A surface that sets small nonpolar side chains among charged ones poses a double problem for a binder, which must fit closely against the former while giving the latter suitable partners or access to water. The site considered here, on a deaminase from Actinomycetota, was of this kind: an alanine-rich helical face bordered by acidic residues and loop arginines. The binder was a nanobody. All structures and outcomes described here were model predictions, and experiments might show something different.

Target sequence: MTDTPKPVGPYTPIMRVGDFLLTSGQVGIAEGALVEGGLEGQLTQALANLRSVLGSEGASLDDVVKTTVFLVDMDDYAAMNAIYCEAFGDHRPARSAVAVAALPLGARVEIEAIAHTG

Starting nanobody sequence: EVQLVESGGGLVKPGGSLRLSCAASGFTVSDNEMAWFRQAPGKEREFVSAILPDGSTGYVDSVKGRFTISRDNAKNSLYLQMNSLRAEDTAVYYCAADVEEPEEGYSRYYWGQGTLVTVSS

The two are predicted to dock like this:
């Protein structure tokens, strides 16, 4: 019922523009705090948050056409890729994966998505 | 057709070692990302380790320093050397591969059937 993550700042978690849905970046937050388990725990939770945000508009990961994955350390790329592929199954959205200097709340990974419902 | 067959699981005492193997067919192990996942009873499947075509590796934090992923290109096989085993390592271990489909222009994720590792006194 209330599984959709609440924003931690002045933004909307998901925005509908015509047939497209644009999500804010999702980090591995549950119950107001970063989850434990490092990159693996955080990405698993971030993907759950992404599913929840998409689900609030009636969409699923199968509707995603673009993802952007932000890492603070490219040494996490192999782990990120394996966890990402498990979550998306055979679905292959366009993807950017980039390293950044830092992420909110000290997160190791953040993911945002564009979906097409229509 | 793509197949992944795991072996090497068994019962081992805490502090012991096991070596898991995954024989691959239908694709070249060194050309694709390979991974190990595990699923403990009553839990969701979790990432353990991965190796990329360029040889770079990743590990879940709880196994770093104890587990080593490797491959043997001549045998087209993936391995997981598990040392200093603990009770919490008890799980079914799955080999996985992200295999590019040449005719499709994108990849597909494949799973083995799993091999059971039990760490118990």
């Amino acid at each position: 019922m209330t599984d959709t993550p609440k924003p931690v700042g002045p933004y909307t978690p998901i925005m509908r523009v015509g047939d497209f849905l644009l999500t804010s970046g999702q980090v591995g937050i549950a119950e107001g705090a970063l989850v434990e388990g490092g990159l693996e725990g955080q990405l698993t939770q971030a993907l759950a948050n992404l599913r929840s945000v998409l689900g609030s508009e009636g969409a699923s990961l199968d509707d995603v056409v673009k993802t952007t994955v932000f890492l603070v350390d490219m040494d996490d790329y192999a782990a990120m890729n394996a966890i990402y592929c498990e979550a998306f199954g055979d679905h292959r959205p366009a993807r950017s994966a980039v390293a950044v200097a830092a992420l909110p709340l000290g997160a190791r990974v953040e993911i945002e998505a564009i979906a097409h419902t229509g | 057709e793509v197949q992944l067959v795991e072996s090497g699981g068994g019962l081992v005492k805490p502090g012991g070692s096991l070596r898991l193997s995954c024989a691959a067919s239908g694709f070249t192990v060194s050309d694709n990302e390979m991974a190990w996942f595990r699923q403990a009873p009553g839990k969701e499947r979790e990432f353990v380790s991965a190796i990329l075509p360029d040889g770079s590796t990743g590990y879940v934090d709880s196994v770093k320093g104890r587990f080593t992923i490797s491959r043997d290109n001549a045998k087209n096989s993936l391995y997981l050397q598990m040392n200093s085993l603990r009770a919490e390592d008890t799980a079914v271990y799955y080999c996985a591969a992200d295999v590019e489909e040449p005719e499709e222009g994108y990849s597909r994720y494949y799973w083995g059937q799993g091999t059971l590792v039990t760490v118990s006194s």

In the starting design, which served as the first running best, the binder's framework and CDR2 covered the target helix from Tyr77 to Glu86. CDR1 reached target Asn81, while CDR3 met target Cys85 and the loop carrying Asp90 and Arg92.

## Variant 1: Ser107Arg

With Ser107Arg, the binder was predicted to bind about as strongly as the running best. In CDR3, Ser107 had hydrogen-bonded to target Arg92 through both backbone and side chain, whereas arginine only grazed target Asp90 and Arg92. The contacts did not explain why losing those bonds cost so little. The mutation was not carried forward.

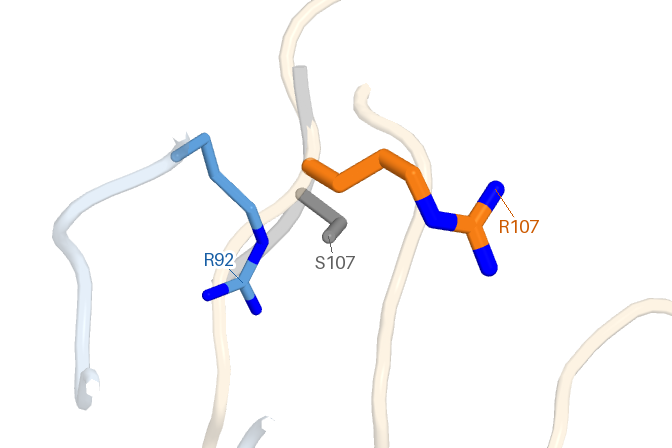
Ser107Arg beside target Arg92, with the old side chain in gray, the new one in orange and the target in blue. The close-ups each come from a single predicted structure, whose polar contacts are dashed; the discussion ignores those that don't recur across predictions.

## Variant 2: Tyr106His

Relative to the running best, Tyr106His made the predicted interaction stronger, and it was kept. At this CDR3 position, both rings rested against target Arg92. The smaller imidazole may have fitted more comfortably beside the arginine, although no new contact accounted for the gain.

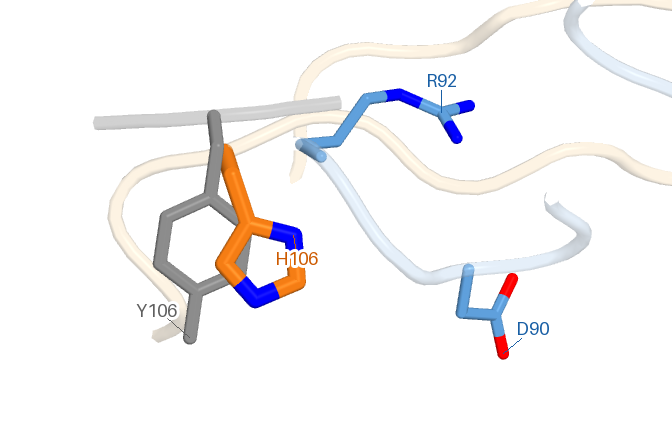
Tyr106His with target Asp90 and Arg92.

## Variant 3: Leu52Phe

When Leu52Phe was made, predicted affinity fell sharply. Leu52, in CDR2, had lain against target Tyr77 and Ala78, but the phenylalanine variant could not be placed reliably on the target. A rigid aromatic ring was plausibly too large for the space beside the helix. Leucine stayed.

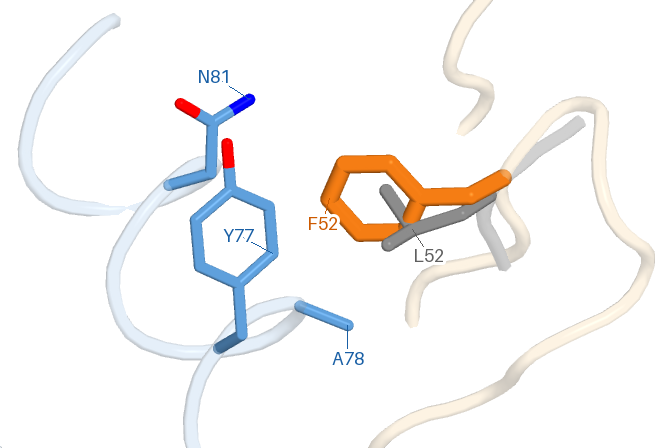
Leu52Phe with target Tyr77, Ala78 and Asn81.

## Variant 4: Asp98Ser

Asp98Ser amounted to a predicted setback and was not adopted. Asp98, in CDR3, had formed a salt bridge with target Arg92, and serine replaced this with a hydrogen bond. The partner was unchanged, which suggested that a neutral hydroxyl could not match the attraction of a carboxylate for the guanidinium group.

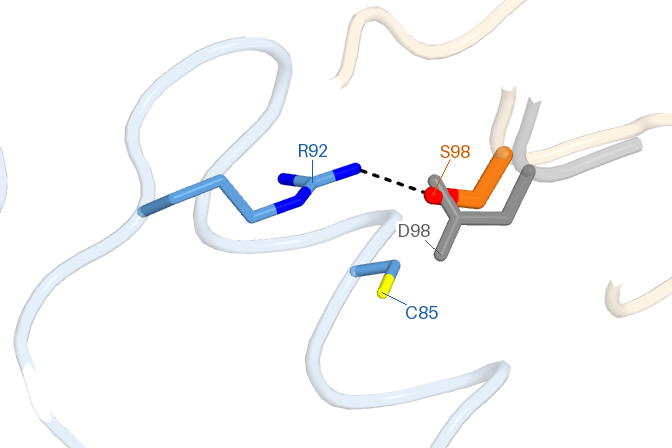
Asp98Ser with target Cys85 and Arg92.

## Variant 5: Arg108Thr

With Arg108Thr, the binder was predicted to bind far more weakly than the running best. The binder's Arg108, in CDR3, had leaned on target Asp90, with which it also formed a salt bridge in the starting design. Threonine yielded no dependable model of the complex, perhaps because it lacked both the reach and the charge of arginine, and it was set aside.

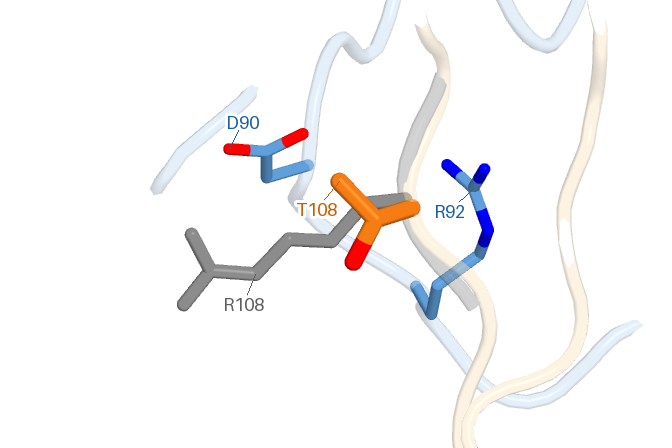
Binder mutation Arg108Thr with target Asp90 and Arg92.

## Variant 6: Arg108Asp

Relative to the running best, Arg108Asp made the computed interaction much weaker. The arginine that had touched target Asp90 became an acid, and the binding arrangement became uncertain. Repulsion between carboxylates could have contributed, but neutral threonine had also fared badly, so loss of arginine itself was the simpler inference. Arginine was retained.

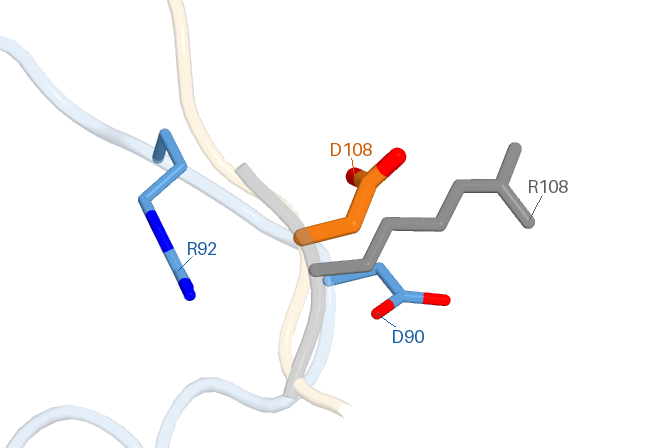
Binder mutation Arg108Asp with target Asp90 and Arg92.

## Variant 7: Gly58Met/Tyr109Trp

When Gly58Met/Tyr109Trp was introduced, modelled affinity dropped steeply, and neither mutation was kept. Gly58, in CDR2, had just brushed target Ala78. Tyr109, in CDR3, had rested on target Cys85 and made a backbone hydrogen bond to target Asp90. No trustworthy complex emerged for the variant. Both mutations added bulk and either might have crowded the interface, but their effects could not be separated.

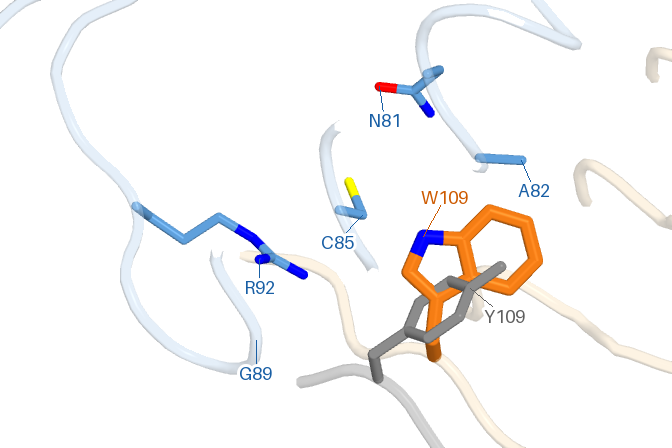
Tyr109Trp with target Asn81, Ala82, Cys85, Gly89 and Arg92.

## Variant 8: Gly58Glu/Arg108Tyr

Gly58Glu/Arg108Tyr was a large predicted setback and was discarded. The original residues had met target Ala78, lightly, and Asp90, respectively, while the variant's placement was too uncertain to assign contacts. Removing binder Arg108 could have sufficed, judging by the single mutations there. A glutamate near an acidic part of the target may have added to the cost, but it was not tested alone.

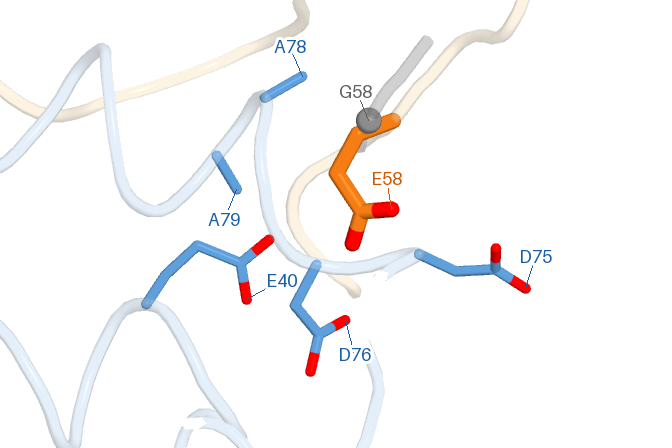
Gly58Glu with target Glu40, Asp75, Asp76, Ala78 and Ala79.

## Variant 9: Leu52Ile/Glu100Trp

With Leu52Ile/Glu100Trp, the binder was predicted to bind more strongly than the running best, and both mutations were carried forward. Isoleucine preserved leucine's contacts with target Tyr77 and Ala78, while position 100, in CDR3, had no persistent target contact before or after. Elsewhere, binder Tyr109 gained contact with target Glu86. Isoleucine's branching may have suited the helix, or tryptophan may have altered the shape and charge of CDR3, so neither could be credited alone.

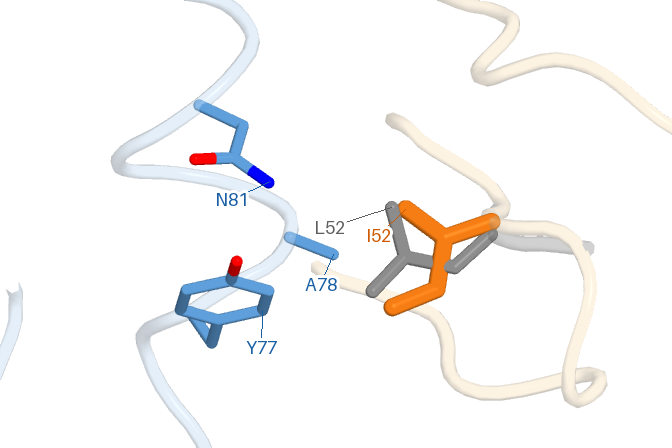
Leu52Ile with target Tyr77, Ala78 and Asn81.

## Variant 10: Ile52Tyr

Relative to the running best, Ile52Tyr made the predicted interaction far weaker. Isoleucine's fit against target Tyr77 and Ala78 gave way to a complex with no well-defined geometry. Together with the phenylalanine result, this suggested that the position had room for a branched aliphatic group but not an aromatic ring. Isoleucine remained.

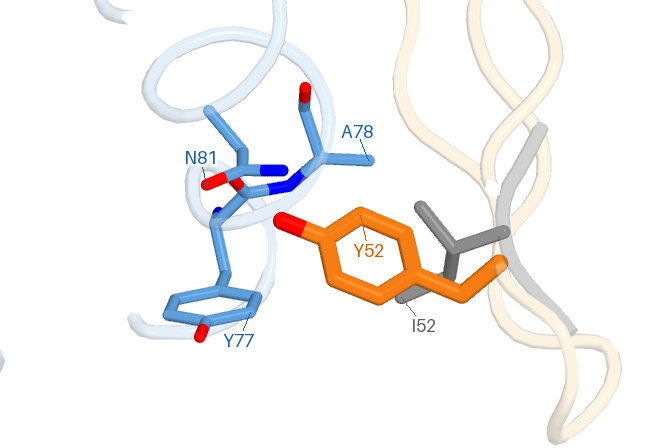
Ile52Tyr with target Tyr77, Ala78 and Asn81.

## Variant 11: Tyr109Glu

When Tyr109Glu was made, computed affinity declined greatly, so tyrosine stayed. Glutamate kept the contact with target Cys85 and the backbone hydrogen bond to target Asp90, but exchanged packing against target Glu86 for a hydrogen bond to its backbone. Binder Glu33 also gained a hydrogen bond to the backbone of target Ala82. These additions apparently could not repay the loss of the ring and the placement of a negative charge among the target's acids.

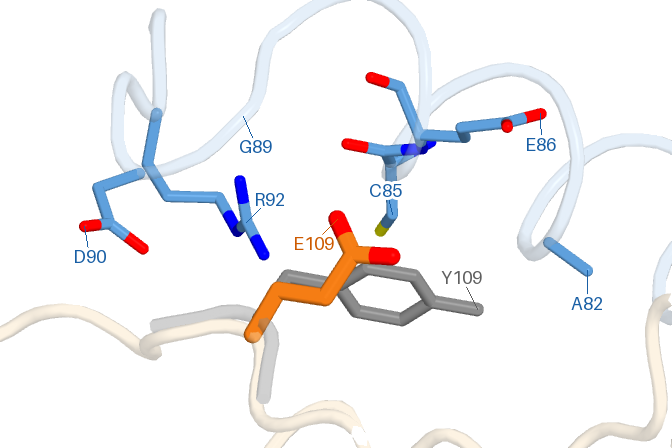
Tyr109Glu with target Ala82, Cys85, Glu86, Gly89, Asp90 and Arg92.

## Variant 12: Tyr109Arg

Tyr109Arg was a major setback in the predictions and was not kept. Arginine hydrogen-bonded to the backbone of target Ala82 but lost tyrosine's contacts with target Cys85, Glu86 and Asp90. Since both charges fared poorly here, the position seemed to depend on the shape and packing of the uncharged tyrosine ring.

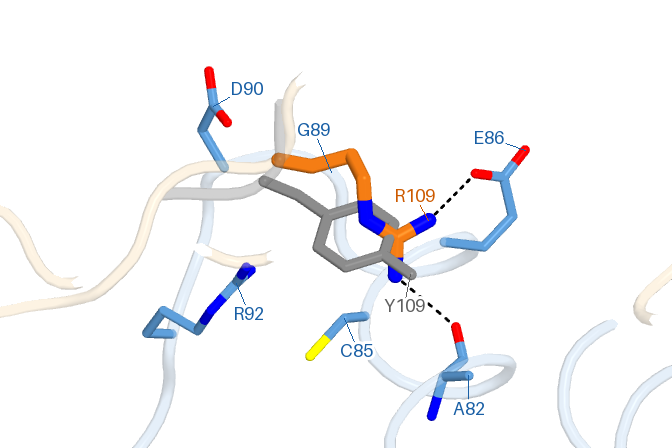
Tyr109Arg with target Ala82, Cys85, Glu86, Gly89, Asp90 and Arg92.

## Variant 13: Glu33Asp

With Glu33Asp, the binder was expected to bind more strongly than the running best, which it replaced. This CDR1 residue kept its hydrogen bond to target Asn81, although it no longer packed against that residue. Aspartate, shorter by a methylene group, may have made the bond with less strain or less loss of flexibility.

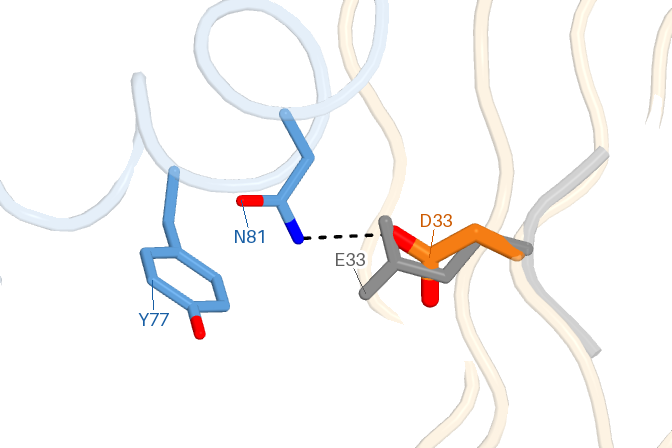
Glu33Asp with target Tyr77 and Asn81.

## Variant 14: Asp98Phe

Relative to the running best, Asp98Phe made the modelled interaction much weaker, and it was rejected. Phenylalanine touched target Cys85, as aspartate now did, but replaced the salt bridge to target Arg92 with simple packing. Binder His106 also lost contact with that arginine, while binder Ser107 came to lie against it. As with serine, the likely cost was the missing charge, here perhaps compounded by bulk that disturbed the loop.

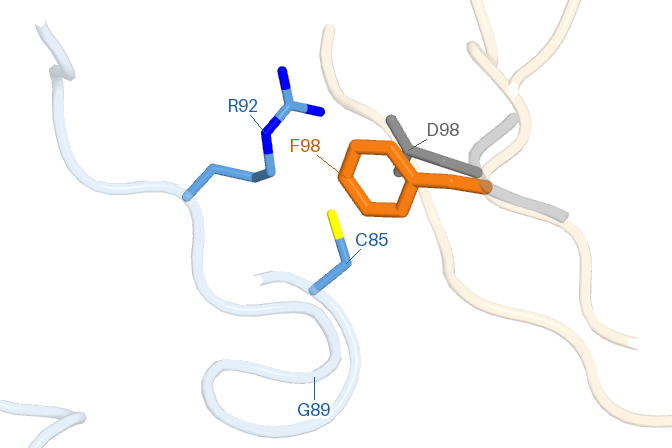
Asp98Phe with target Cys85, Gly89 and Arg92.

## Variant 15: Ala35Arg

When Ala35Arg was made, predicted affinity fell heavily. Ala35, in CDR1, had made only glancing contact with target Ala82, and the arginine variant had no credible bound arrangement. Light contact did not necessarily mean spare room, and a long, charged side chain probably could not fit against the helix. Alanine was retained.

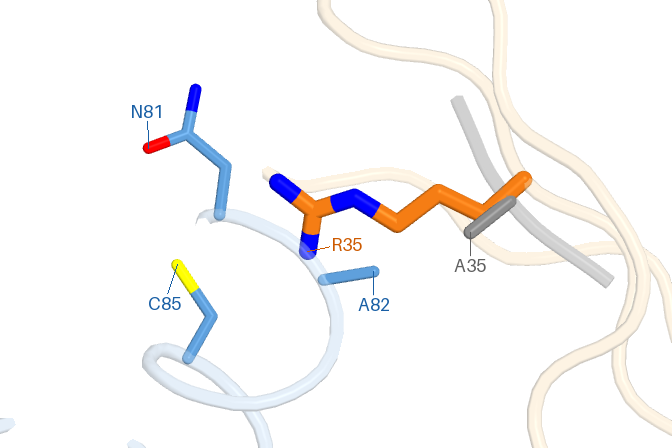
Ala35Arg with target Asn81, Ala82 and Cys85.

## Variant 16: Ile52Met/Ser107Phe

Ile52Met/Ser107Phe was a severe predicted setback and was not adopted. Methionine still lay against target Tyr77 and Ala78, whereas phenylalanine gave up serine's hydrogen bond to target Arg92 and only skimmed that residue and Asp90. Binder Asp33, Asp98 and His106 also lost their respective contacts with target Asn81, Cys85 and Arg92. Such scattered losses suggested a shift across the interface, which could not be assigned to either mutation alone.

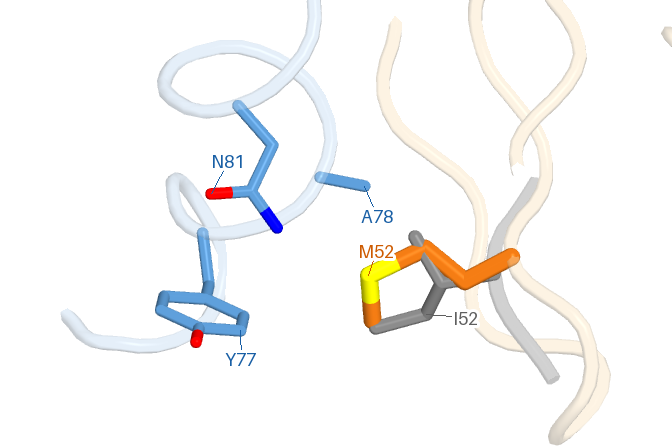
Ile52Met with target Tyr77, Ala78 and Asn81.

## The best design and the preferences of the site

The best design overall was variant 13, which carried Glu33Asp/Leu52Ile/Glu100Trp/Tyr106His and was predicted to bind far more strongly than the start.

Final nanobody sequence: EVQLVESGGGLVKPGGSLRLSCAASGFTVSDNDMAWFRQAPGKEREFVSAIIPDGSTGYVDSVKGRFTISRDNAKNSLYLQMNSLRAEDTAVYYCAADVWEPEEGHSRYYWGQGTLVTVSS

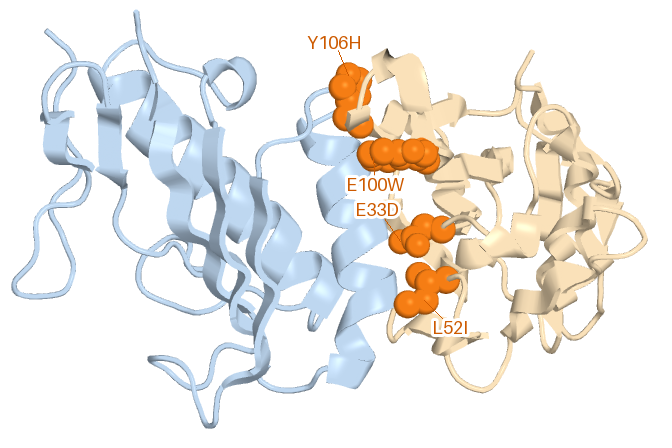
The whole final complex, with the target in pale blue, the binder in pale orange and the side chains that differ from the start as orange spheres.

In this confidently modelled complex, binder Phe37, Phe47, Ala50 and Trp111 covered the target helix, binder Arg45 paired with target Glu86, and binder Asp61 paired with the target's Arg108. These positions were never varied, so their individual importance remained untested.

Along the helix, the predictions favored a branched aliphatic residue at binder position 52 against target Tyr77 and Ala78, a short acid at 33 for target Asn81, and tyrosine at 109 over target Cys85. At the loop, they favored arginine at binder position 108 for target Asp90, and aspartate at 98 with histidine at 106 for target Arg92. Binder Ser107 added a hydrogen bond there, although arginine was tolerated in its place, and Trp100 was carried along without an established role.

The predictions disfavored aromatic rings at binder position 52, either charge at 109, arginine at 35, and loss of the existing charges at 98 and 108. Enlarging Gly58 was also suspect, though it was tried only alongside other mutations. Overall, they favored compact side chains where the CDRs approached the helix, a tyrosine ring at its end, and complementary charges along the adjoining loop.